# Editing a nanobody against a barstar domain protein

The target is a barstar (barnase inhibitor) domain-containing protein from Pseudomonadales.

Target sequence: MDTIVIDCQNVRDESDFWQLYVDIVRPEGAEFFGRNVSAFWDAISGGGPGWPGDVKLLFVHAETLSSINSGHLLRRLQEIQLHSQRLRVELGKDT

Starting nanobody, numbered sequentially along its chain: QVQLAESGGGLVQPGGSLRLSCSASGGSGGFGRMGWYRQAPGKQRELVASIIMLFDGETNYADSVKGRFTISRDNVEKRVYLEMNNLKPEDTAVYYCNALRDRKDYWGQGTQVTVSS

Modelled complex:
Amino acid sequence: MDTIVIDCQNVRDESDFWQLYVDIVRPEGAEFFGRNVSAFWDAISGGGPGWPGDVKLLFVHAETLSSINSGHLLRRLQEIQLHSQRLRVELGKDT
Amino acid sequence: QVQLAESGGGLVQPGGSLRLSCSASGGSGGFGRMGWYRQAPGKQRELVASIIMLFDGETNYADSVKGRFTISRDNVEKRVYLEMNNLKPEDTAVYYCNALRDRKDYWGQGTQVTVSS
């Protein structure tokens, strides 16, 4: 199973995050993808609009997401990580 | 191995209520969506209700059951419930629990619901 690396370094808001996902992953049904965490969970766990294919998703530099929606986006991705073997979230150094 | 177990079916009069329960066991990882389908004799299986198993639990209902049926979940115990109110003869069917993971559907063996005067 291939891994797609999604670099969050330049993400400034949630709209940027979902556009980055679409641009990098080129998921199935992208034009019908709801661009929110519930739609994303539905896509990667069950299939449907936003399905990434049989791949693992690795989000790197994800600490940049901590300022988006008061950290809710990052927390939601970390929740998905606990329930899925398809998604991993890597934070930068915490020095 | 994933296994789904339904309970709560039975015979009820029109206007009555039933509560179906489904529990999931086996396998690793969570399900993306769980729900209920039903199949009457000679008809195709149809969606009744579904719920996303993470976050705010977005629900989807068939038009024929909206306002009468309610789906709910227990994320910790991997269970879903279908509360059926104001039951009608056309709700008579075998109700199947469904769970979806990695584009694969898992099905229970079904529970009979009969609405008869």
């Amino acid at each position: 199973m291939d891994t797609i690396v999604i670099d969050c370094q330049n993400v400034r808001d949630e709209s940027d995050f979902w556009q980055l996902y679409v641009d990098i992953v080129r998921p199935e049904g992208a034009e019908f993808f709801g661009r929110n965490v519930s739609a994303f969970w539905d896509a990667i766990s069950g299939g449907g609009p936003g399905w990434p294919g049989d791949v693992k998703l690795l989000f790197v530099h994800a600490e940049t997401l901590s300022s988006i929606n008061s950290g809710h986006l990052l927390r939601r991705l970390q929740e998905i990580q606990l329930h899925s073997q398809r998604l991993r979230v890597e934070l930068g150094k915490d020095t | 191995q994933v296994q789904l177990a339904e309970s709560g079916g039975g015979l009820v009069q029109p206007g009555g209520s039933l509560r179906l329960s489904c529990s999931a066991s086996g396998g690793s990882g969570g399900f993306g969506r769980m729900g209920w389908y039903r199949q009457a004799p000679g008809k195709q299986r149809e969606l009744v209700a579904s719920i996303i198993m993470l976050f705010d639990g977005e629900t989807n209902y068939a038009d024929s059951v909206k306002g009468r049926f309610t789906i709910s979940r227990d994320n910790v115990e991997k269970r879903v419930y279908l509360e059926m109110n104001n039951l009608k003869p056309e709700d008579t069917a075998v109700y199947y629990c469904n769970a979806l993971r990695d584009r694969k559907d898992y099905w229970g063996q079904g529970t009979q619901v009969t609405v008869s005067s």

All structures and binding outcomes here are computed, not measured.

## G29Y/F55H/E58Q

Would G29Y/F55H/E58Q change predicted binding relative to the starting template? Yes, it weakens. Phe55 in CDR2 rests against the target's Val37, Trp41, Arg76, Glu79 and Ile80, while binder Gly29 and Glu58 make little contact. The variant has no reliable pose. Polar histidine may suit that largely greasy patch poorly, though no edit is isolated.

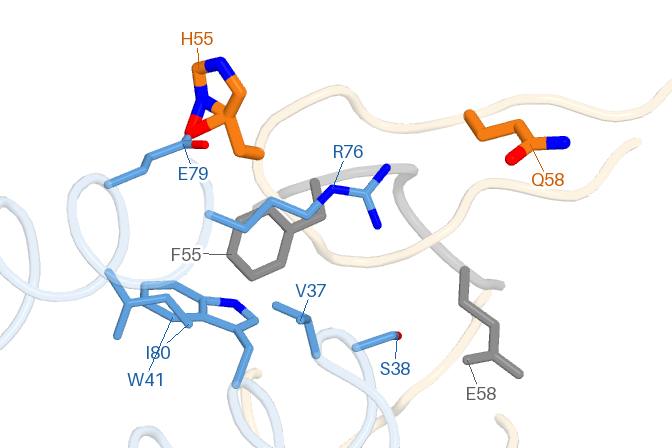
F55H/E58Q near target Val37, Trp41 and Ile80, with old side chains gray, new ones orange and target residues blue. Only one of the repeated predictions is pictured each time, with dashes for its possible hydrogen bonds; some don't hold up in repeat predictions, and the text doesn't count them.

## F31Y/F55P

What happens to predicted affinity with F31Y/F55P? It falls, and the binder cannot be placed confidently. Phe31 in CDR1 only grazes target Trp41, so losing the well-packed Phe55 ring is the likelier cause.

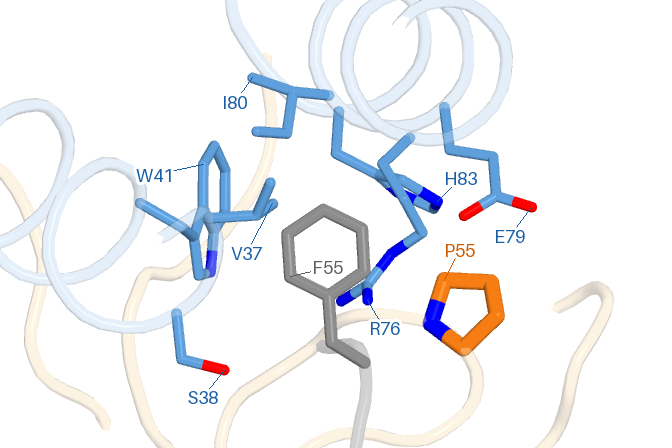
F55P beside target Val37, Trp41 and Ile80.

## S28T

Should we expect S28T to boost binding? No, expect essentially no change. Ser28 in CDR1 brushes target Gln85, and threonine forms a hydrogen bond to it, apparently worth little. The template keeps serine.

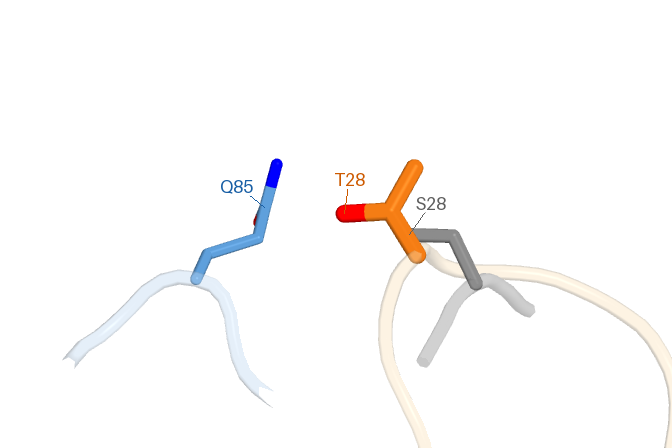
S28T beside target Gln85.

## I52E

Does I52E leave predicted binding intact or change it? It leaves it about intact. Ile52 in CDR2 lightly touches target Ser38 and Trp41. The glutamate variant's pose is uncertain, so contacts cannot explain the tie, and the edit is dropped.

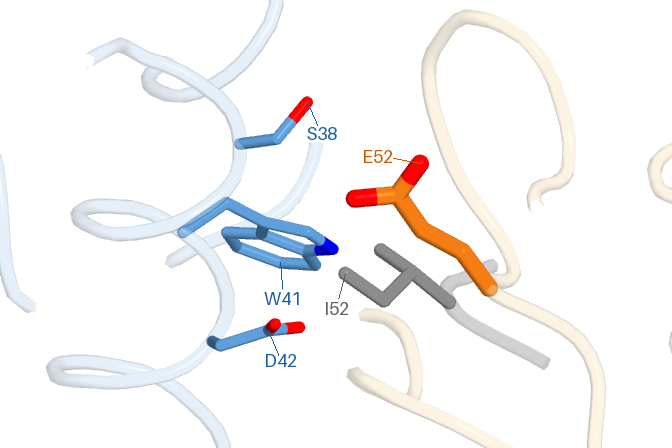
I52E near target Ser38, Trp41 and Asp42.

## D102Y

Does D102Y raise predicted binding? It does, greatly. Asp102 in CDR3 has a backbone hydrogen bond to target Ser45 and a salt bridge with Arg86. Tyrosine keeps the backbone bond and packs against Ser45, Trp51 and Arg86, suggesting that an aromatic surface is worth more here than the charge pair. Tyr102 joins the template.

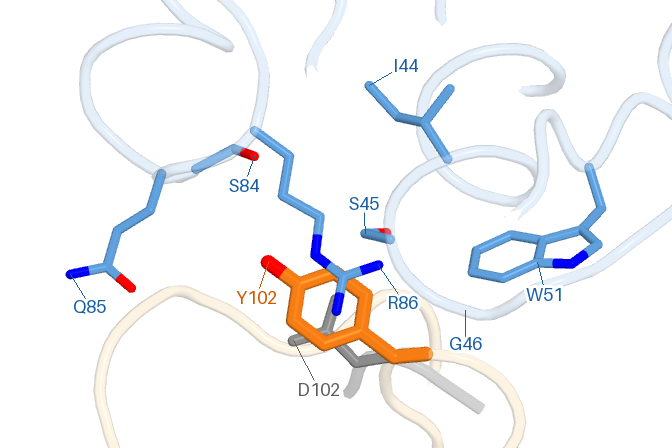
D102Y among target Ser45, Trp51 and Arg86.

## I52Q

After I52Q, is the binder predicted to bind more or less tightly? More tightly. In this template, Ile52 lies against target Asp42. Glutamine hydrogen-bonds to Asp42 and to Ser38's side chain and backbone, and packs on Trp41, although binder Arg103 loses a bond to target Gly47. Unlike glutamate, a neutral amide can donate hydrogen bonds to an acid, which may explain the gain. Gln52 is kept.

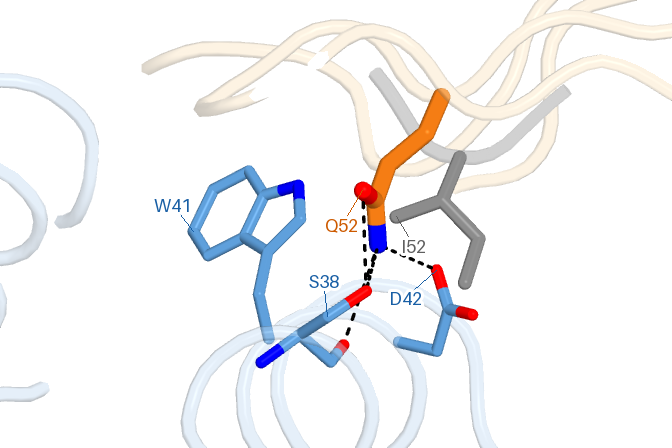
I52Q near target Ser38, Trp41 and Asp42.

## S28R/R33F

Would S28R/R33F make the modelled binding any different? Yes, far weaker, with no dependable pose. In CDR1, Ser28 now hydrogen-bonds to target Gln85, and Arg33 forms a salt bridge with Asp42. Phenylalanine cannot pair with that acid, but either edit could contribute.

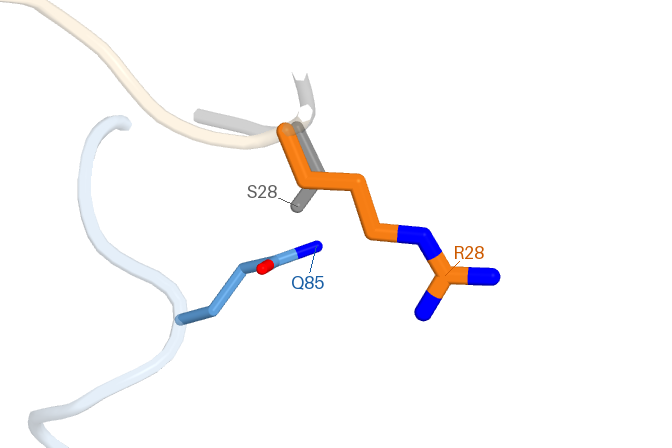
S28R beside target Gln85.

## G32Y

What does G32Y do to computed affinity? It lowers it sharply. Gly32 in CDR1 sits just within reach of target Trp41 and Ser45. The variant has no trustworthy pose, perhaps because a large ring crowds the loop.

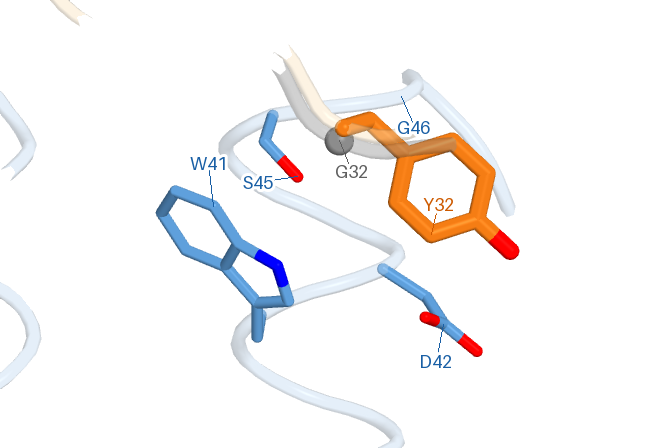
G32Y near target Trp41, Asp42, Ser45 and Gly46.

## D56P/E58L

Should we expect a boost from D56P/E58L? No, expect a steep decline, with no settled pose. In CDR2, Asp56 skims target Arg76, and Glu58 hydrogen-bonds to Ser38. Leucine cannot make that bond and proline may distort the loop, but their effects cannot be separated.

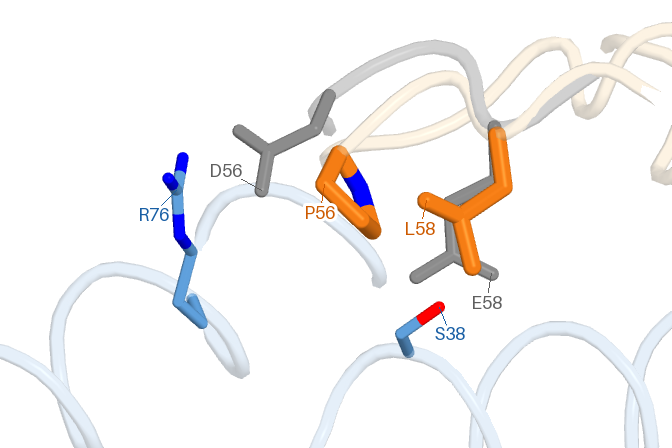
D56P/E58L, overlaid on the template's pose, near target Ser38 and Arg76.

## Q52S/F55S

Is Q52S/F55S predicted to preserve binding or change it? Change it, much for the worse, leaving the pose uncertain. Serine is probably too short to replace either Gln52's bonds to target Ser38 and Asp42 or Phe55's packing around Trp41.

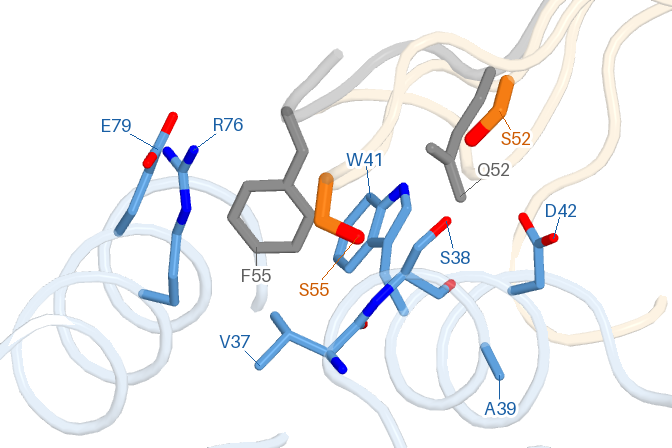
Q52S/F55S, overlaid on the template's pose, near target Val37, Ser38, Trp41 and Asp42.

## G30D/F31W/G32N

Does G30D/F31W/G32N raise computed binding? It does. In CDR1, Asp30 retains glycine's backbone bond to target His83 and adds bonds to Ser84 and the Gln85 backbone. Trp31, like phenylalanine, only grazes target Trp41. Where Gly32 had little contact, Asn32 hydrogen-bonds to target Asp42 and Ser45 and packs on Ser45 and Gly46.

Binder Lys78, Tyr102 and Arg103 also gain bonds, to target His83, Arg86 and Gly47 respectively. No single edit can be credited, and all three enter the template.

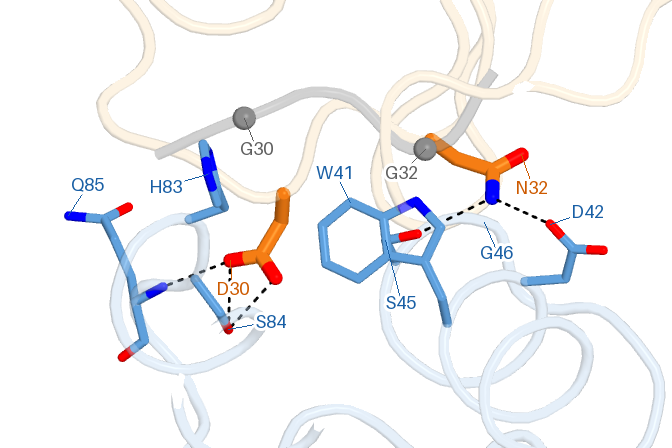
G30D/G32N near target Asp42, Ser45, His83, Ser84 and Gln85.

## N32Y

With N32Y, is binding expected to be tighter or looser? Much looser. Tyr32 packs on target Trp41, Ser45 and Gly46 but lacks asparagine's bonds to Asp42 and Ser45. Binder Ser28 loses target Gln85, while binder Asp56 gains a salt bridge with Arg76. The ring seems to shift the fit unfavorably.

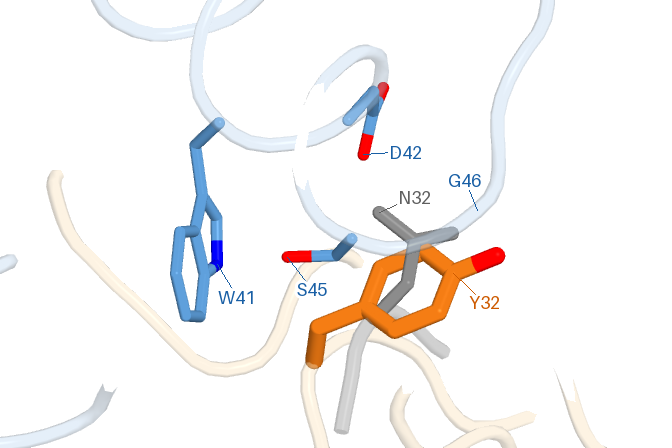
N32Y near target Trp41, Asp42, Ser45 and Gly46.

## D30G/R101L

Would D30G/R101L alter predicted binding? Yes, it strengthens. Gly30 gives up aspartate's bonds to target His83, Ser84 and Gln85. In CDR3, Arg101's bond to target Gln85 gives way to Leu101's faint contact with Ser45. Binder Asn32 gains a backbone bond to target Trp41, but the contacts do not readily explain the improvement. Both edits are carried forward.

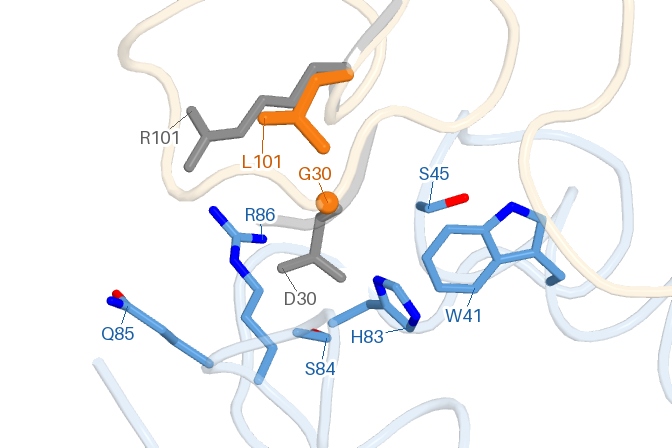
D30G/R101L near target Ser45, His83, Ser84 and Gln85.

## G30F/R103D

What happens to modelled affinity with G30F/R103D? It drops steeply, and no reliable pose emerges. Arg103 in CDR3 forms a salt bridge with target Glu28, bonds to the Gly46 and Gly47 backbone, and packs on Gly47 and Trp51. Aspartate would probably repel Glu28, though bulk replacing binder Gly30 may also hurt.

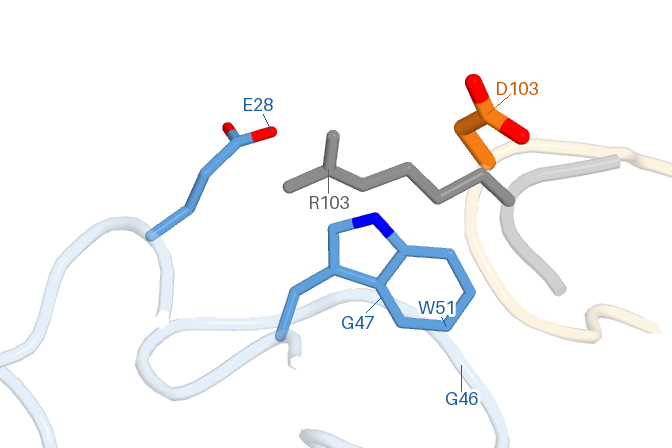
R103D, overlaid on the template's pose, near target Glu28, Gly46, Gly47 and Trp51.

## N32D

Should we expect N32D to improve binding? Yes, a gain is predicted. Asn32 bonds to target Trp41, Asp42 and Ser45. Asp32 packs on Asp42, Ser45 and Gly46 and has a backbone bond to Ser45, while binder Gly30 and Trp31 gain backbone bonds to target Ser45 and Trp41 respectively. A better-seated loop may outweigh the like charge beside Asp42. Asp32 joins the template.

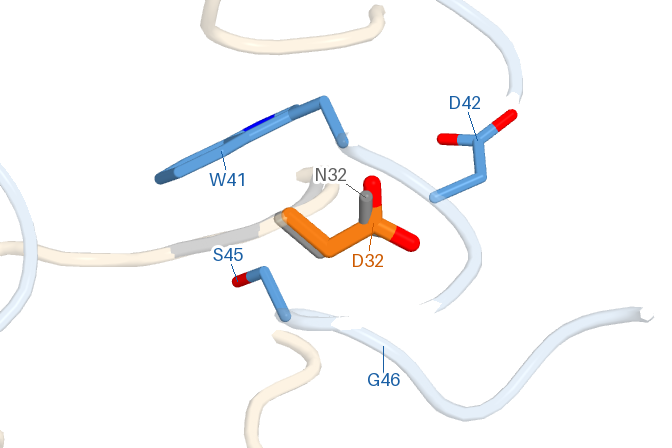
N32D near target Trp41, Asp42, Ser45 and Gly46.

## D32Y

Does D32Y leave computed binding intact? No, it worsens greatly. Tyrosine removes the like-charge pairing, hydrogen-bonds to target Asp42 and adds packing on Trp41. Yet the backbone bonds from binder positions 30 and 32 to target Ser45 disappear, as do binder Asp56's bond to Ser38 and Lys78's to His83. Bulk apparently disturbs the surrounding fit.

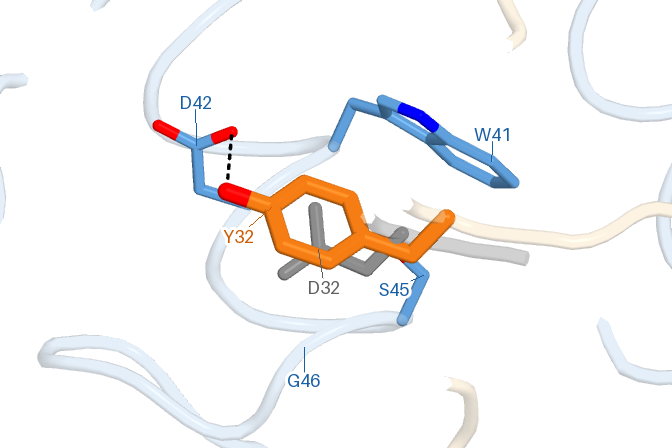
D32Y near target Trp41, Asp42, Ser45 and Gly46.

## D32F

Does D32F raise predicted binding? It doesn't; it lowers it greatly. Asp32's snug fit against target Asp42, Ser45 and Gly46 gives way to an uncertain pose. Since phenylalanine lacks tyrosine's hydroxyl, the ring itself is the likely problem.

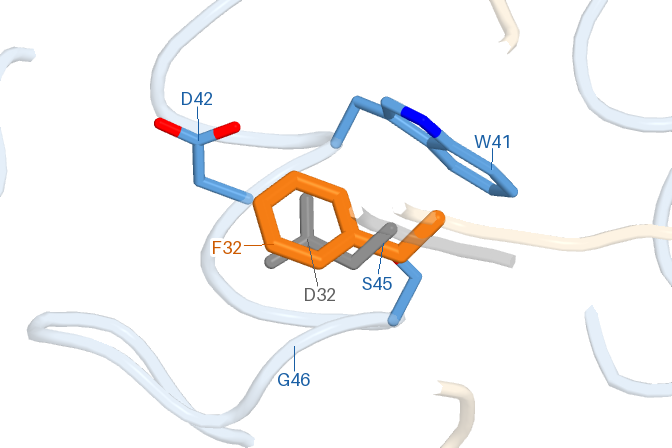
D32F near target Trp41, Asp42, Ser45 and Gly46.

## R33N

After R33N, is the modelled binding stronger or weaker? Far weaker, with no credible pose. Short, neutral asparagine cannot reproduce Arg33's salt bridge with target Asp42, and this lone edit suggests that the pairing matters.

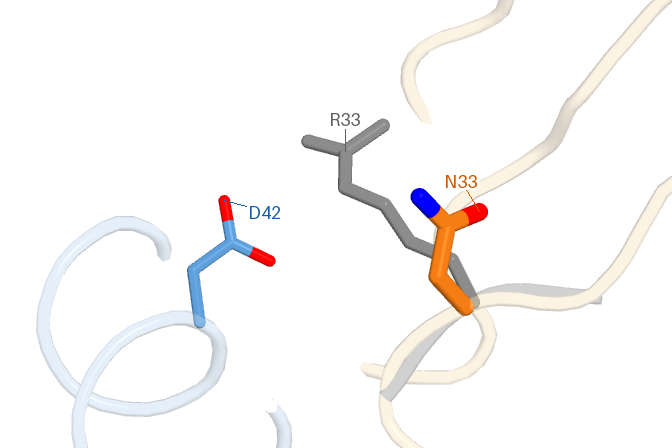
R33N, overlaid on the template's pose, beside target Asp42.

## R103N

Would R103N make any difference to predicted binding? Yes, it becomes much weaker, and the binder cannot be placed reliably. Asparagine lacks the charge to pair with target Glu28 and probably the reach to cover Trp51. Even without a charge reversal, losing arginine appears costly.

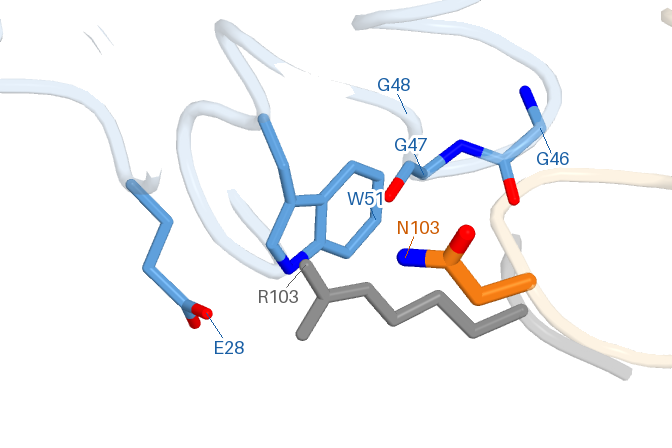
R103N, overlaid on the template's pose, near target Glu28, Gly46, Gly47 and Trp51.

## The resulting design

The best design overall is the N32D variant, which differs from the start by F31W/G32D/I52Q/R101L/D102Y. It is predicted to bind far better than the start, with a confidently modelled interface.

Final sequence: QVQLAESGGGLVQPGGSLRLSCSASGGSGGWDRMGWYRQAPGKQRELVASIQMLFDGETNYADSVKGRFTISRDNVEKRVYLEMNNLKPEDTAVYYCNALLYRKDYWGQGTQVTVSS

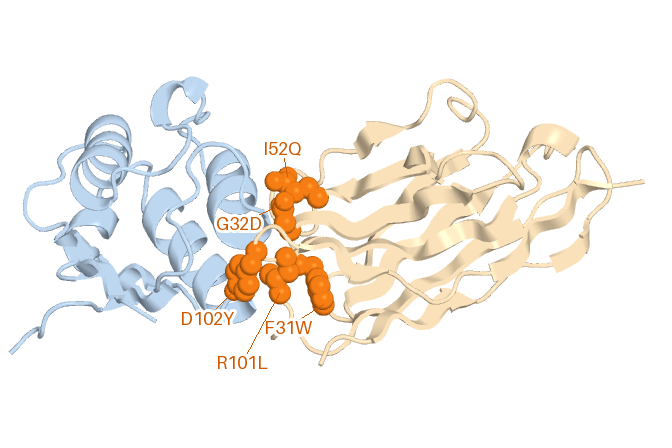
The final complex, with the target pale blue, the binder pale orange and side chains that differ from the start as orange spheres.

## What this target wants

In CDR3, the predictions favor tyrosine at 102, packed against target Ser45, Trp51 and Arg86, beside a long, positive arginine at 103 that reaches Glu28 and Trp51.

In CDR1, they favor arginine at 33 for target Asp42 and a compact residue at 32, with aspartate the best tried. Glycine at 30 suffices for backbone bonds to target Ser45 and His83.

In CDR2, they favor glutamine at 52, bonding to target Ser38 and Asp42. Leu54 and Phe55 cover the hydrophobic helical surface around target Trp41 and Ile80. Every variant replacing Phe55 is predicted to bind worse, though each carries other edits.

The models argue against aromatic rings at binder position 32 and against giving up Arg33 or Arg103. They also caution against judging an edit by one contact: an added hydrogen bond can bring nothing, and a nearby like charge can accompany a better overall fit.